# Reading antibody swaps against a WbuC family cupin

The target is a bacterial cupin fold metalloprotein of the WbuC family.

Target sequence: MSLIEPSFPLALEPQSGELTVLTDELIERTIAASRNSQRKRIILPFHDGASNTLHRMFNAIQPGSYIRPHRHQNPAKDEALLLLRGALKFFTFHEDGRVDQVRNVAANTTEFGIDVRAGVFHTFIATEQDTVVFEVKPGPWSAATDKDFATWAPEEGSDECADYLDQLLRNSE

Starting antibody Fv, with VH and VL each numbered sequentially: VH: QVQLVQSGPEVKKPGTSMKISCKASGFNPTSYDFQWVRQARGQRLEWIGWIDGGDRKTNYAQKFQERVTITRDMSTSTAYMELSSLRSEDTAVYYCAANFFYYEFFQYWGQGTLVTVSS VL: DIQMTQSPSSLSASVGDRVTITCRASQSIDSFLNWYQQKPGRAPKLLIYAASYLASGVPSRFSGSGSGTDFTLTISSLQPEDFATYYCQQGYSNLATFGQGTKLEIK

Predicted complex (target, then binder):
Amino acid sequence: MSLIEPSFPLALEPQSGELTVLTDELIERTIAASRNSQRKRIILPFHDGASNTLHRMFNAIQPGSYIRPHRHQNPAKDEALLLLRGALKFFTFHEDGRVDQVRNVAANTTEFGIDVRAGVFHTFIATEQDTVVFEVKPGPWSAATDKDFATWAPEEGSDECADYLDQLLRNSE
Amino acid sequence: QVQLVQSGPEVKKPGTSMKISCKASGFNPTSYDFQWVRQARGQRLEWIGWIDGGDRKTNYAQKFQERVTITRDMSTSTAYMELSSLRSEDTAVYYCAANFFYYEFFQYWGQGTLVTVSS
Amino acid sequence: DIQMTQSPSSLSASVGDRVTITCRASQSIDSFLNWYQQKPGRAPKLLIYAASYLASGVPSRFSGSGSGTDFTLTISSLQPEDFATYYCQQGYSNLATFGQGTKLEIK
């Protein structure tokens, strides 16, 4: 990518070719794009279509980015996250919206990843600038089936998101 | 710098077929889905179907399922839509559009191709 | 199929006015609602995606809101170049559908 196109709103274009070496340069490019993202996060996928059976991506996330609590069911998708940079808090929830578990994970520490089973309501919040995870989950991807959003949590883009995010962080100390 | 350039207007008789091309430049086509949408005069936009950039899987609106074929040629970065058994109701402007495969919104649009079906 | 209904079908307004257009889905589509602007003889142009995010290069006077079934597009201070037809489109299902359009005319 020799020239920077205007940012894609949600994702960067995948790398082409049969073999891609995962490098600090790709991580830094993904971080830079996340800083310019309206959502304060962006993915760099390594798969080349929504129908691919195994999705792998960098996800660069800045503090203040709000991922609405959600679960993956229909189809069921297990998900793994390995931190490459920074730190996050990972939250699971009961079906009624009460927080179940909170885990702090950070790159280059003894607790550096998350494996979450299908059907668990979850979200995560970056606690350091320039946080990056390597994320793996099954395909296919579809807007209708990717996330079963929690009705008890604010819609992304609503006025309530900042307060809810702050409440989650405060109540998890 | 992204461009979608469609083939020129066509005049067709009922019962025949038409095939429109949509040539893409300025992005990596393997990461993009191609969409086809038509608009008859004074009517809403009507989605026809799409083709996946990665595995070339297609999905069509039920109305067109029996008559439409969407294909793509990766070496020329060109998508095609063929509609058979044409009728006068198929007279419309046909648009191609492209979107990155994670998006369910149509980022880039071709200029449109007028297809007129008359006897 | 998910039916999309826009209101009003046409609207007349003056430069500087605040304009609101609504879109209703026949079932919940979460936030997978997109808005397009189409000028006569031209292809549609993406304005808003995911209910509330501005597409690249779209002026900040455009905004979107809503979730579930009810969505709005707002132009905070109408400019002469905003004369166009506006369409909503759901991206929730594999079978994208568009609203019937709202024609915005300058008084």

All structures and binding effects described here are computed predictions, not laboratory measurements.

## VH p.Tyr103Leu and VL p.Tyr53Val

What happens when tyrosines in CDR-H3 and CDR-L2 become aliphatic? The variant ranks worse, with no reliable pose. VH Tyr103 lies against target Phe8, Pro9 and Leu10 and hydrogen-bonds to the backbone of Leu10 and Ala11, while VL Tyr53 meets target Gln38 and Arg39. Either loss could be responsible.

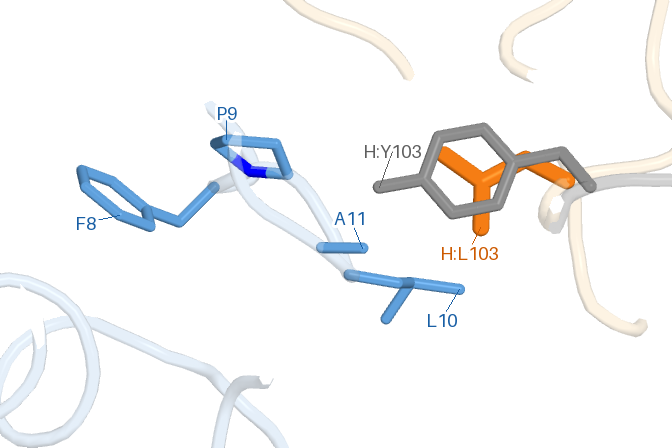
VH p.Tyr103Leu by target Phe8 to Ala11, with the old side chain gray, the new one orange and the target blue. The close-ups each come from a single predicted structure, whose polar contacts are dashed; the description keeps to bonds found in a majority of the models.

## VH p.Gly54Ser and VL p.Leu54Asp

How do polar side chains fare in CDR-H2 and CDR-L2? They are predicted to boost binding, and this variant becomes the parent sequence. VH Ser54 brushes target Asp48 and Ser51, and VL position 54 trades a faint contact with target Gln38 for one with Ser7. A new hydrogen bond from VH Asp52 to target Ser51 suggests an indirect benefit.

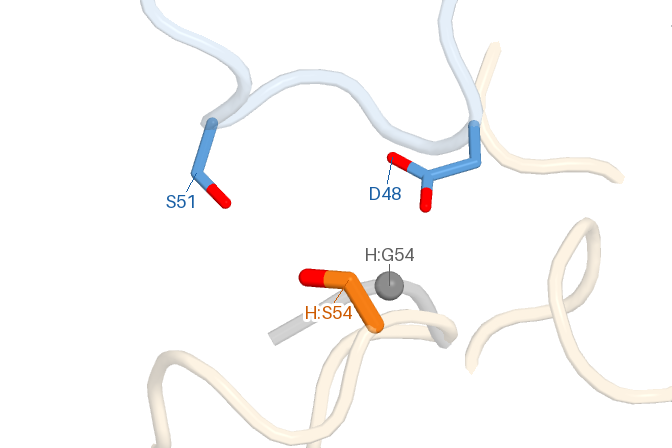
VH p.Gly54Ser near target Asp48 and Ser51.

## VH p.Ser31Leu and VH p.Phe101Asn

What if CDR-H1 gains a hydrophobic group and CDR-H3 loses one? The pair ranks far worse and yields no dependable pose. VH Ser31 rests on target Pro14, while VH Phe101 spans target Pro14, Pro45 and His47 to Ala50. Asparagine probably cannot cover that surface, though leucine may also contribute.

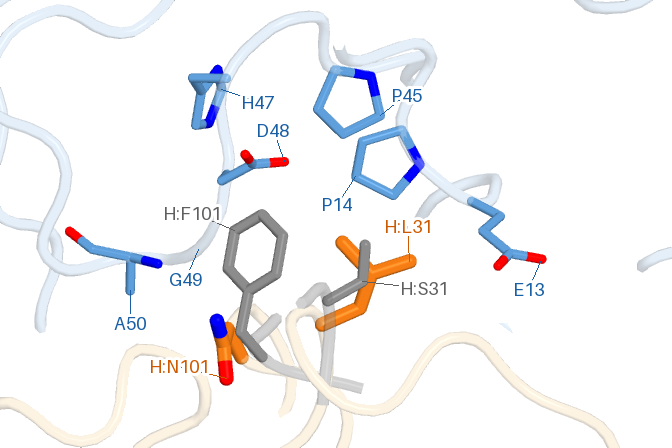
VH p.Phe101Asn and p.Ser31Leu with target Pro14, Pro45 and His47 to Ala50.

## VL p.Ser31Tyr and VL p.Tyr49Thr

What comes of adding a tyrosine to CDR-L1 and removing one from the framework? The ranking is essentially unchanged, and the parent sequence stays. VL Tyr31 hydrogen-bonds to target Arg39 and presses on Glu156, which serine only grazed. VL Thr49 still touches target Phe8 but gives up Leu10 and hydrogen bonds to the Ser7 and Phe8 backbone. Gains and losses may cancel.

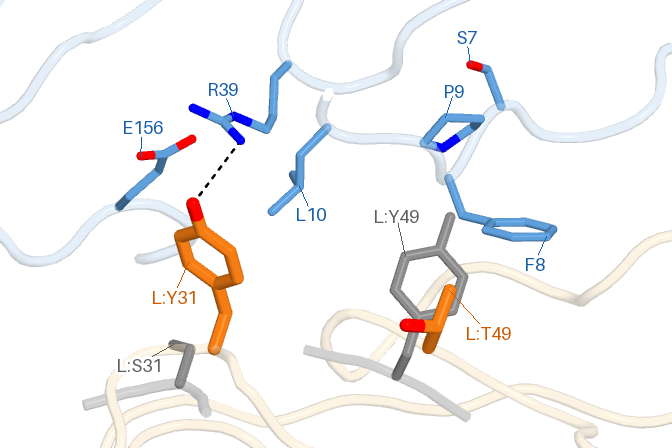
VL p.Tyr49Thr and p.Ser31Tyr with target Ser7 to Leu10, Arg39 and Glu156.

## VH p.Tyr103Pro and VL p.Tyr49Arg

How do proline in CDR-H3 and arginine in the VL framework perform? They are predicted to diminish binding sharply, leaving the pose uncertain. Both original tyrosines touch target Leu10 and bond to nearby backbone. Proline lacks the hydroxyl, and arginine brings charge to a largely nonpolar stretch, so either could be at fault.

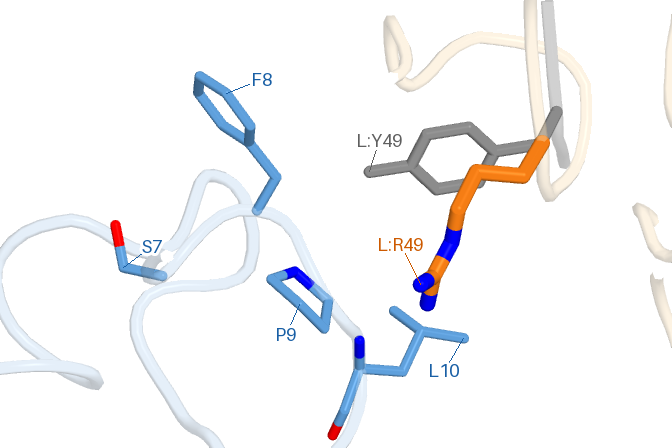
VL p.Tyr49Arg beside target Ser7 to Leu10.

## VH p.Ser54Gly and VH p.Arg56Asp

What follows from restoring glycine and reversing a charge in CDR-H2? This variant ranks worse. VH Gly54 no longer brushes target Asp48, and VH Asp56 drops arginine's contact with target Asn52. The bond between VH Asp52 and target Ser51, which arrived alongside serine, also disappears.

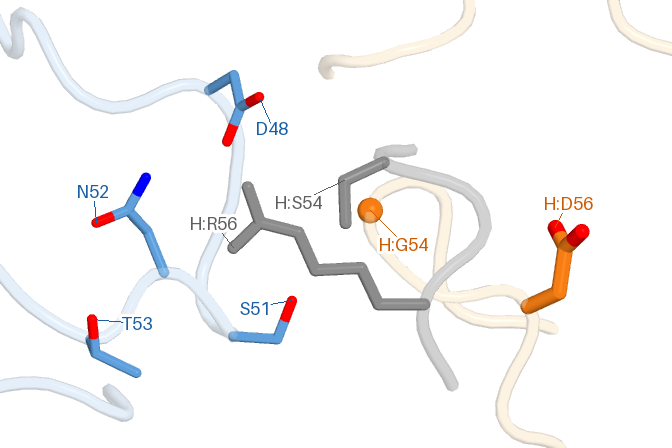
VH p.Ser54Gly and p.Arg56Asp near target Asp48, Ser51 and Asn52.

## VH p.Phe100Leu and VL p.Phe32Tyr

What happens when phenylalanines change in CDR-H3 and CDR-L1? The variant ranks better and becomes the parent sequence. VH Leu100 keeps target Ala11 and Glu13 but releases Leu12 and Pro14, while VL position 32 stays on target Ala143.

The pose shifts: VH Val2 pairs backbones with target Ile4 and touches Pro6, and VH Tyr102 gains a hydrogen bond to target His55. This reseating may explain the gain, though neither swap is isolated.

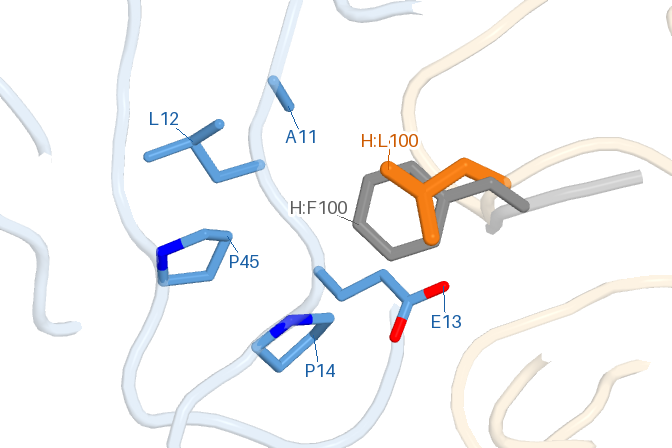
VH p.Phe100Leu beside target Ala11 to Pro14.

## VH p.Arg56Gly and VL p.Asp30Asn

What does removing charges from CDR-H2 and CDR-L1 do? It is predicted to boost binding, and both swaps join the parent sequence. VH position 56 has no steady target contact before or after, and VL Asn30 only grazes target Phe149, where aspartate sat more closely. The contacts do not explain this gain.

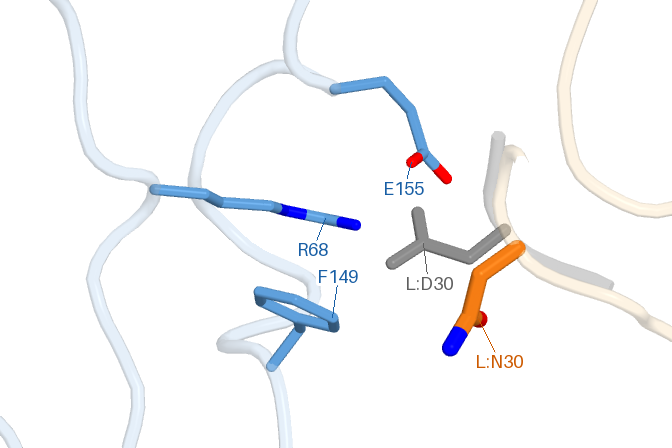
VL p.Asp30Asn near target Phe149 and Glu155.

## VH p.Tyr32Ser and VH p.Ser54Asn

How do a smaller CDR-H1 residue and a larger CDR-H2 residue fare? They rank far worse, without a trustworthy pose. VH Tyr32 lies against target Glu13 and hydrogen-bonds to it, a reach serine probably lacks. VH Ser54 now sits against target Asp48, where asparagine might also fit poorly.

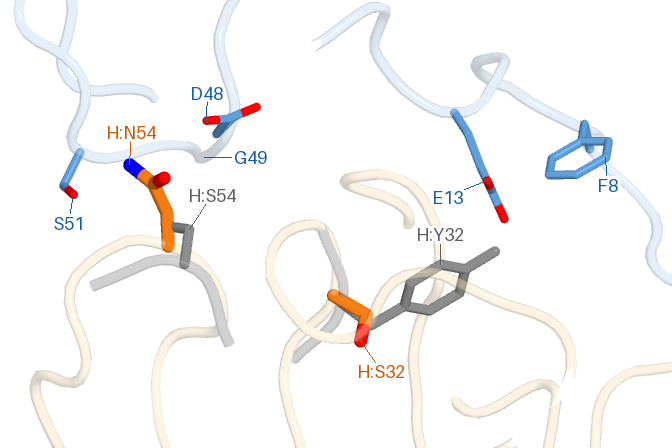
VH p.Ser54Asn and p.Tyr32Ser, overlaid on the parent's pose, with target Glu13, Asp48 and Ser51.

## VL p.Tyr49Ile and VL p.Asp54Ser

What is the effect of these swaps in and beside CDR-L2? They are predicted to diminish binding. VL Ile49 touches target Phe8 instead of Pro9 and Leu10, while VL position 54 keeps its backbone hydrogen bond to target Gln38. VH Gln1 and Val2 also release the target's N-terminal segment, suggesting that the effect spreads across chains.

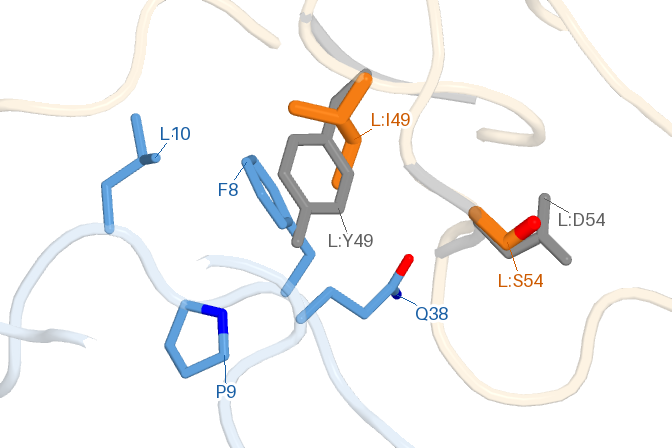
VL p.Tyr49Ile and p.Asp54Ser with target Phe8 to Leu10 and Gln38.

## VH p.Asn28Tyr and VH p.Tyr102Met

What if CDR-H1 gains a ring and CDR-H3 loses one? The result ranks far worse, and no convincing pose emerges. VH Asn28 only skims target Glu13. VH Tyr102, however, nestles among target Ala11, Ile43, Pro45 and Trp141 and hydrogen-bonds to His47 and His55, making its loss the likelier cause.

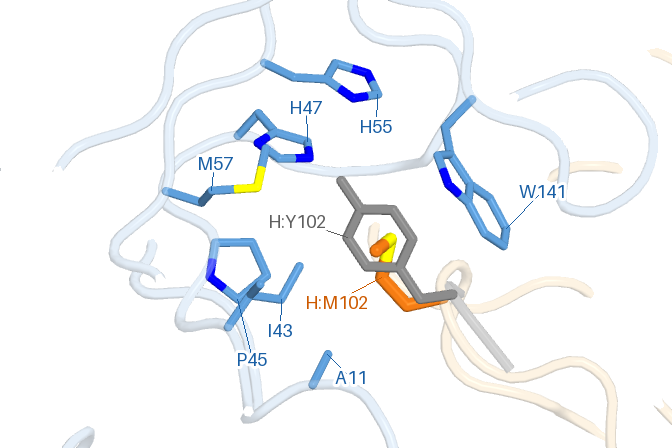
VH p.Tyr102Met among target Ile43, Pro45, His47, His55 and Trp141.

## VH p.Ser31Thr and VH p.Tyr102Phe

How do conservative swaps in CDR-H1 and CDR-H3 behave? Together they are predicted to diminish binding greatly, with no reliable pose. VH Phe102 keeps the ring but lacks the hydroxyl for bonding to the target histidines. That hydroxyl may be crucial, although VH Thr31 adds a methyl beside target Pro14 and cannot be cleared.

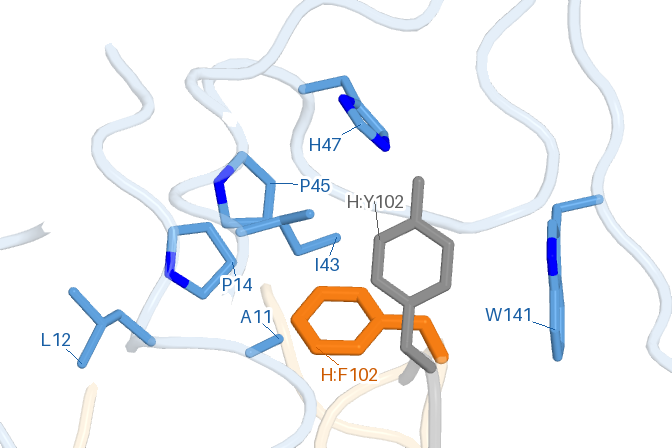
VH p.Tyr102Phe among target Ile43, Pro45, His47 and Trp141.

## VH p.Ser54His and VH p.Phe105Met

What do histidine in CDR-H2 and methionine in CDR-H3 bring? The variant ranks worse. VH position 54 still meets target Asp48, but VH Met105 keeps only target Pro9, losing Leu10. VH Val2 and Gln3 also lose contacts with the target's N-terminal segment. A flat ring may support this arrangement better than a flexible chain.

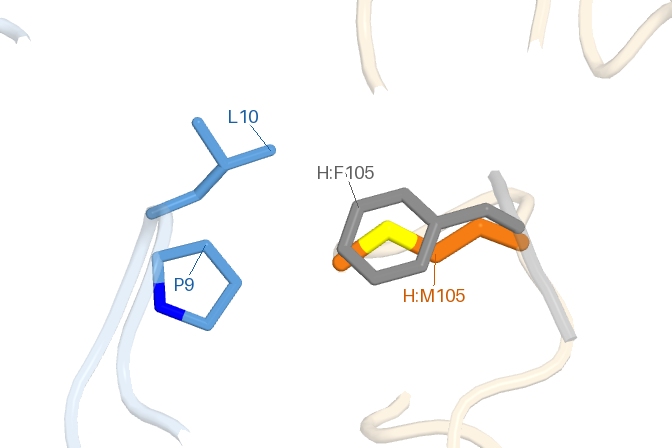
VH p.Phe105Met beside target Pro9 and Leu10.

## VH p.Tyr32Arg and VH p.Asp55Leu

What about a positive charge in CDR-H1 and leucine in CDR-H2? This pair is predicted to diminish binding. VH Arg32 forms a salt bridge with target Glu13 in place of tyrosine's packing and hydrogen bond. VH Leu55 touches target Ser51 but cannot hydrogen-bond as aspartate does. The new charge pair apparently fails to repay these losses.

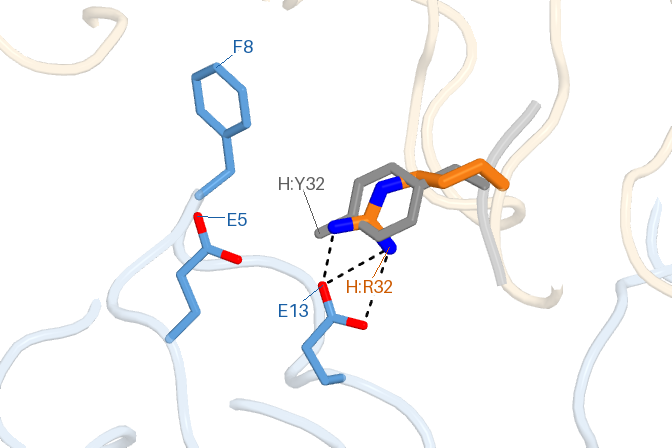
VH p.Tyr32Arg near target Phe8 and Glu13.

## VH p.Phe27Tyr and VL p.Tyr53Gly

What follows when CDR-H1 gains a hydroxyl and CDR-L2 loses a side chain? The variant ranks far worse. VH position 27 hardly reaches target Glu13 either way. VL Gly53 only brushes target Gln38, giving up tyrosine's contact with Arg39 and hydrogen bond to Glu156. That loss probably dominates, though VH Gln1 and Val2 also detach from the target.

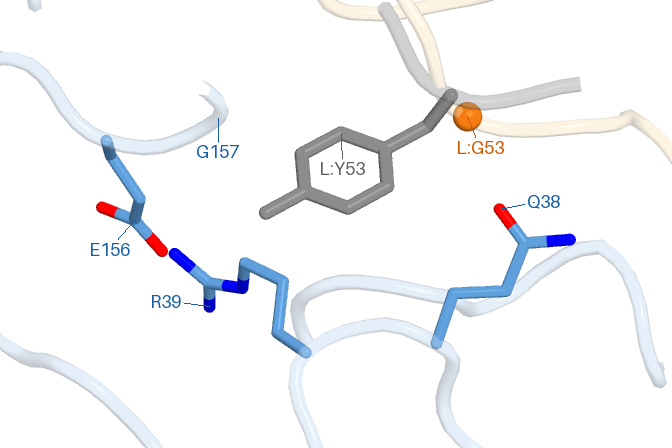
VL p.Tyr53Gly near target Gln38, Arg39 and Glu156.

## VH p.Asp55Ser and VH p.Tyr102Leu

How do smaller residues fare in CDR-H2 and CDR-H3? A steep drop in binding is predicted, and the pose is unresolved. VH Ser55 might miss aspartate's bond to target Ser51. VH Leu102, like methionine and phenylalanine, has no hydroxyl for target His47 and His55, which suggests a shared cause.

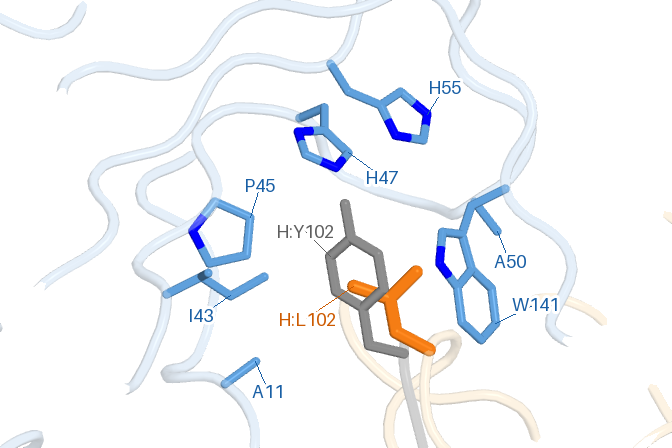
VH p.Tyr102Leu, overlaid on the parent's pose, among target Ile43, His47, His55 and Trp141.

## VL p.Tyr49Asn and VL p.Tyr92Phe

What happens when framework and CDR-L3 tyrosines change together? They rank worse, so the parent sequence stands. VL Phe92 preserves the packing and backbone bond with target Ala144. VL Asn49 loses target Leu10 and scarcely reaches Pro9, making it the more plausible culprit.

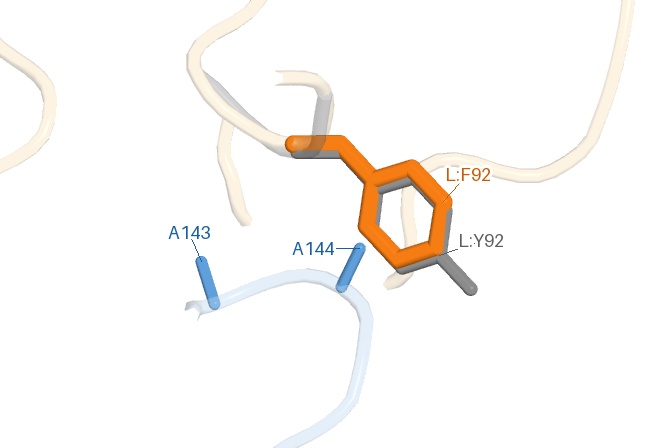
VL p.Tyr92Phe beside target Ala143 and Ala144.

## The resulting design

The best design carries VH p.Gly54Ser, p.Arg56Gly and p.Phe100Leu with VL p.Asp30Asn, p.Phe32Tyr and p.Leu54Asp. It ranks far better than the start, and its predicted interface is moderately confident.

Final sequence: VH: QVQLVQSGPEVKKPGTSMKISCKASGFNPTSYDFQWVRQARGQRLEWIGWIDGSDGKTNYAQKFQERVTITRDMSTSTAYMELSSLRSEDTAVYYCAANLFYYEFFQYWGQGTLVTVSS VL: DIQMTQSPSSLSASVGDRVTITCRASQSINSYLNWYQQKPGRAPKLLIYAASYDASGVPSRFSGSGSGTDFTLTISSLQPEDFATYYCQQGYSNLATFGQGTKLEIK

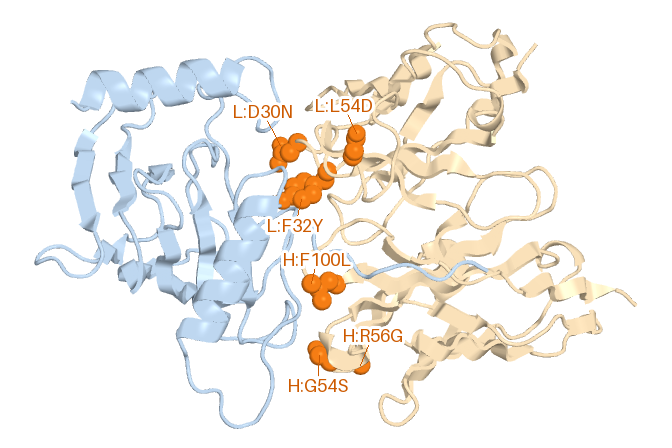
The final complex, with the target pale blue, the binder pale orange and changed side chains as orange spheres.

## What this target wants

The predictions favor an aromatic CDR-H3: VH Phe101 across target Pro45 and His47 to Ala50, VH Tyr102 reaching target His47 and His55, and VH Tyr103 and Phe105 along target Pro9 and Leu10. The smaller leucine suits VH position 100.

Around this core, they favor VH Tyr32 at target Glu13, small polar VH Ser54 and Asp55 at target Asp48 and Ser51, VL Tyr49 at target Pro9 and Leu10, and VL Tyr53 at target Arg39 and Glu156. Contact between the VH and target N-termini also accompanies the best rankings.

The predictions argue against stripping these rings or their hydroxyls, especially at VH Tyr102. Because every swap comes paired with another, each single-position preference remains an inference.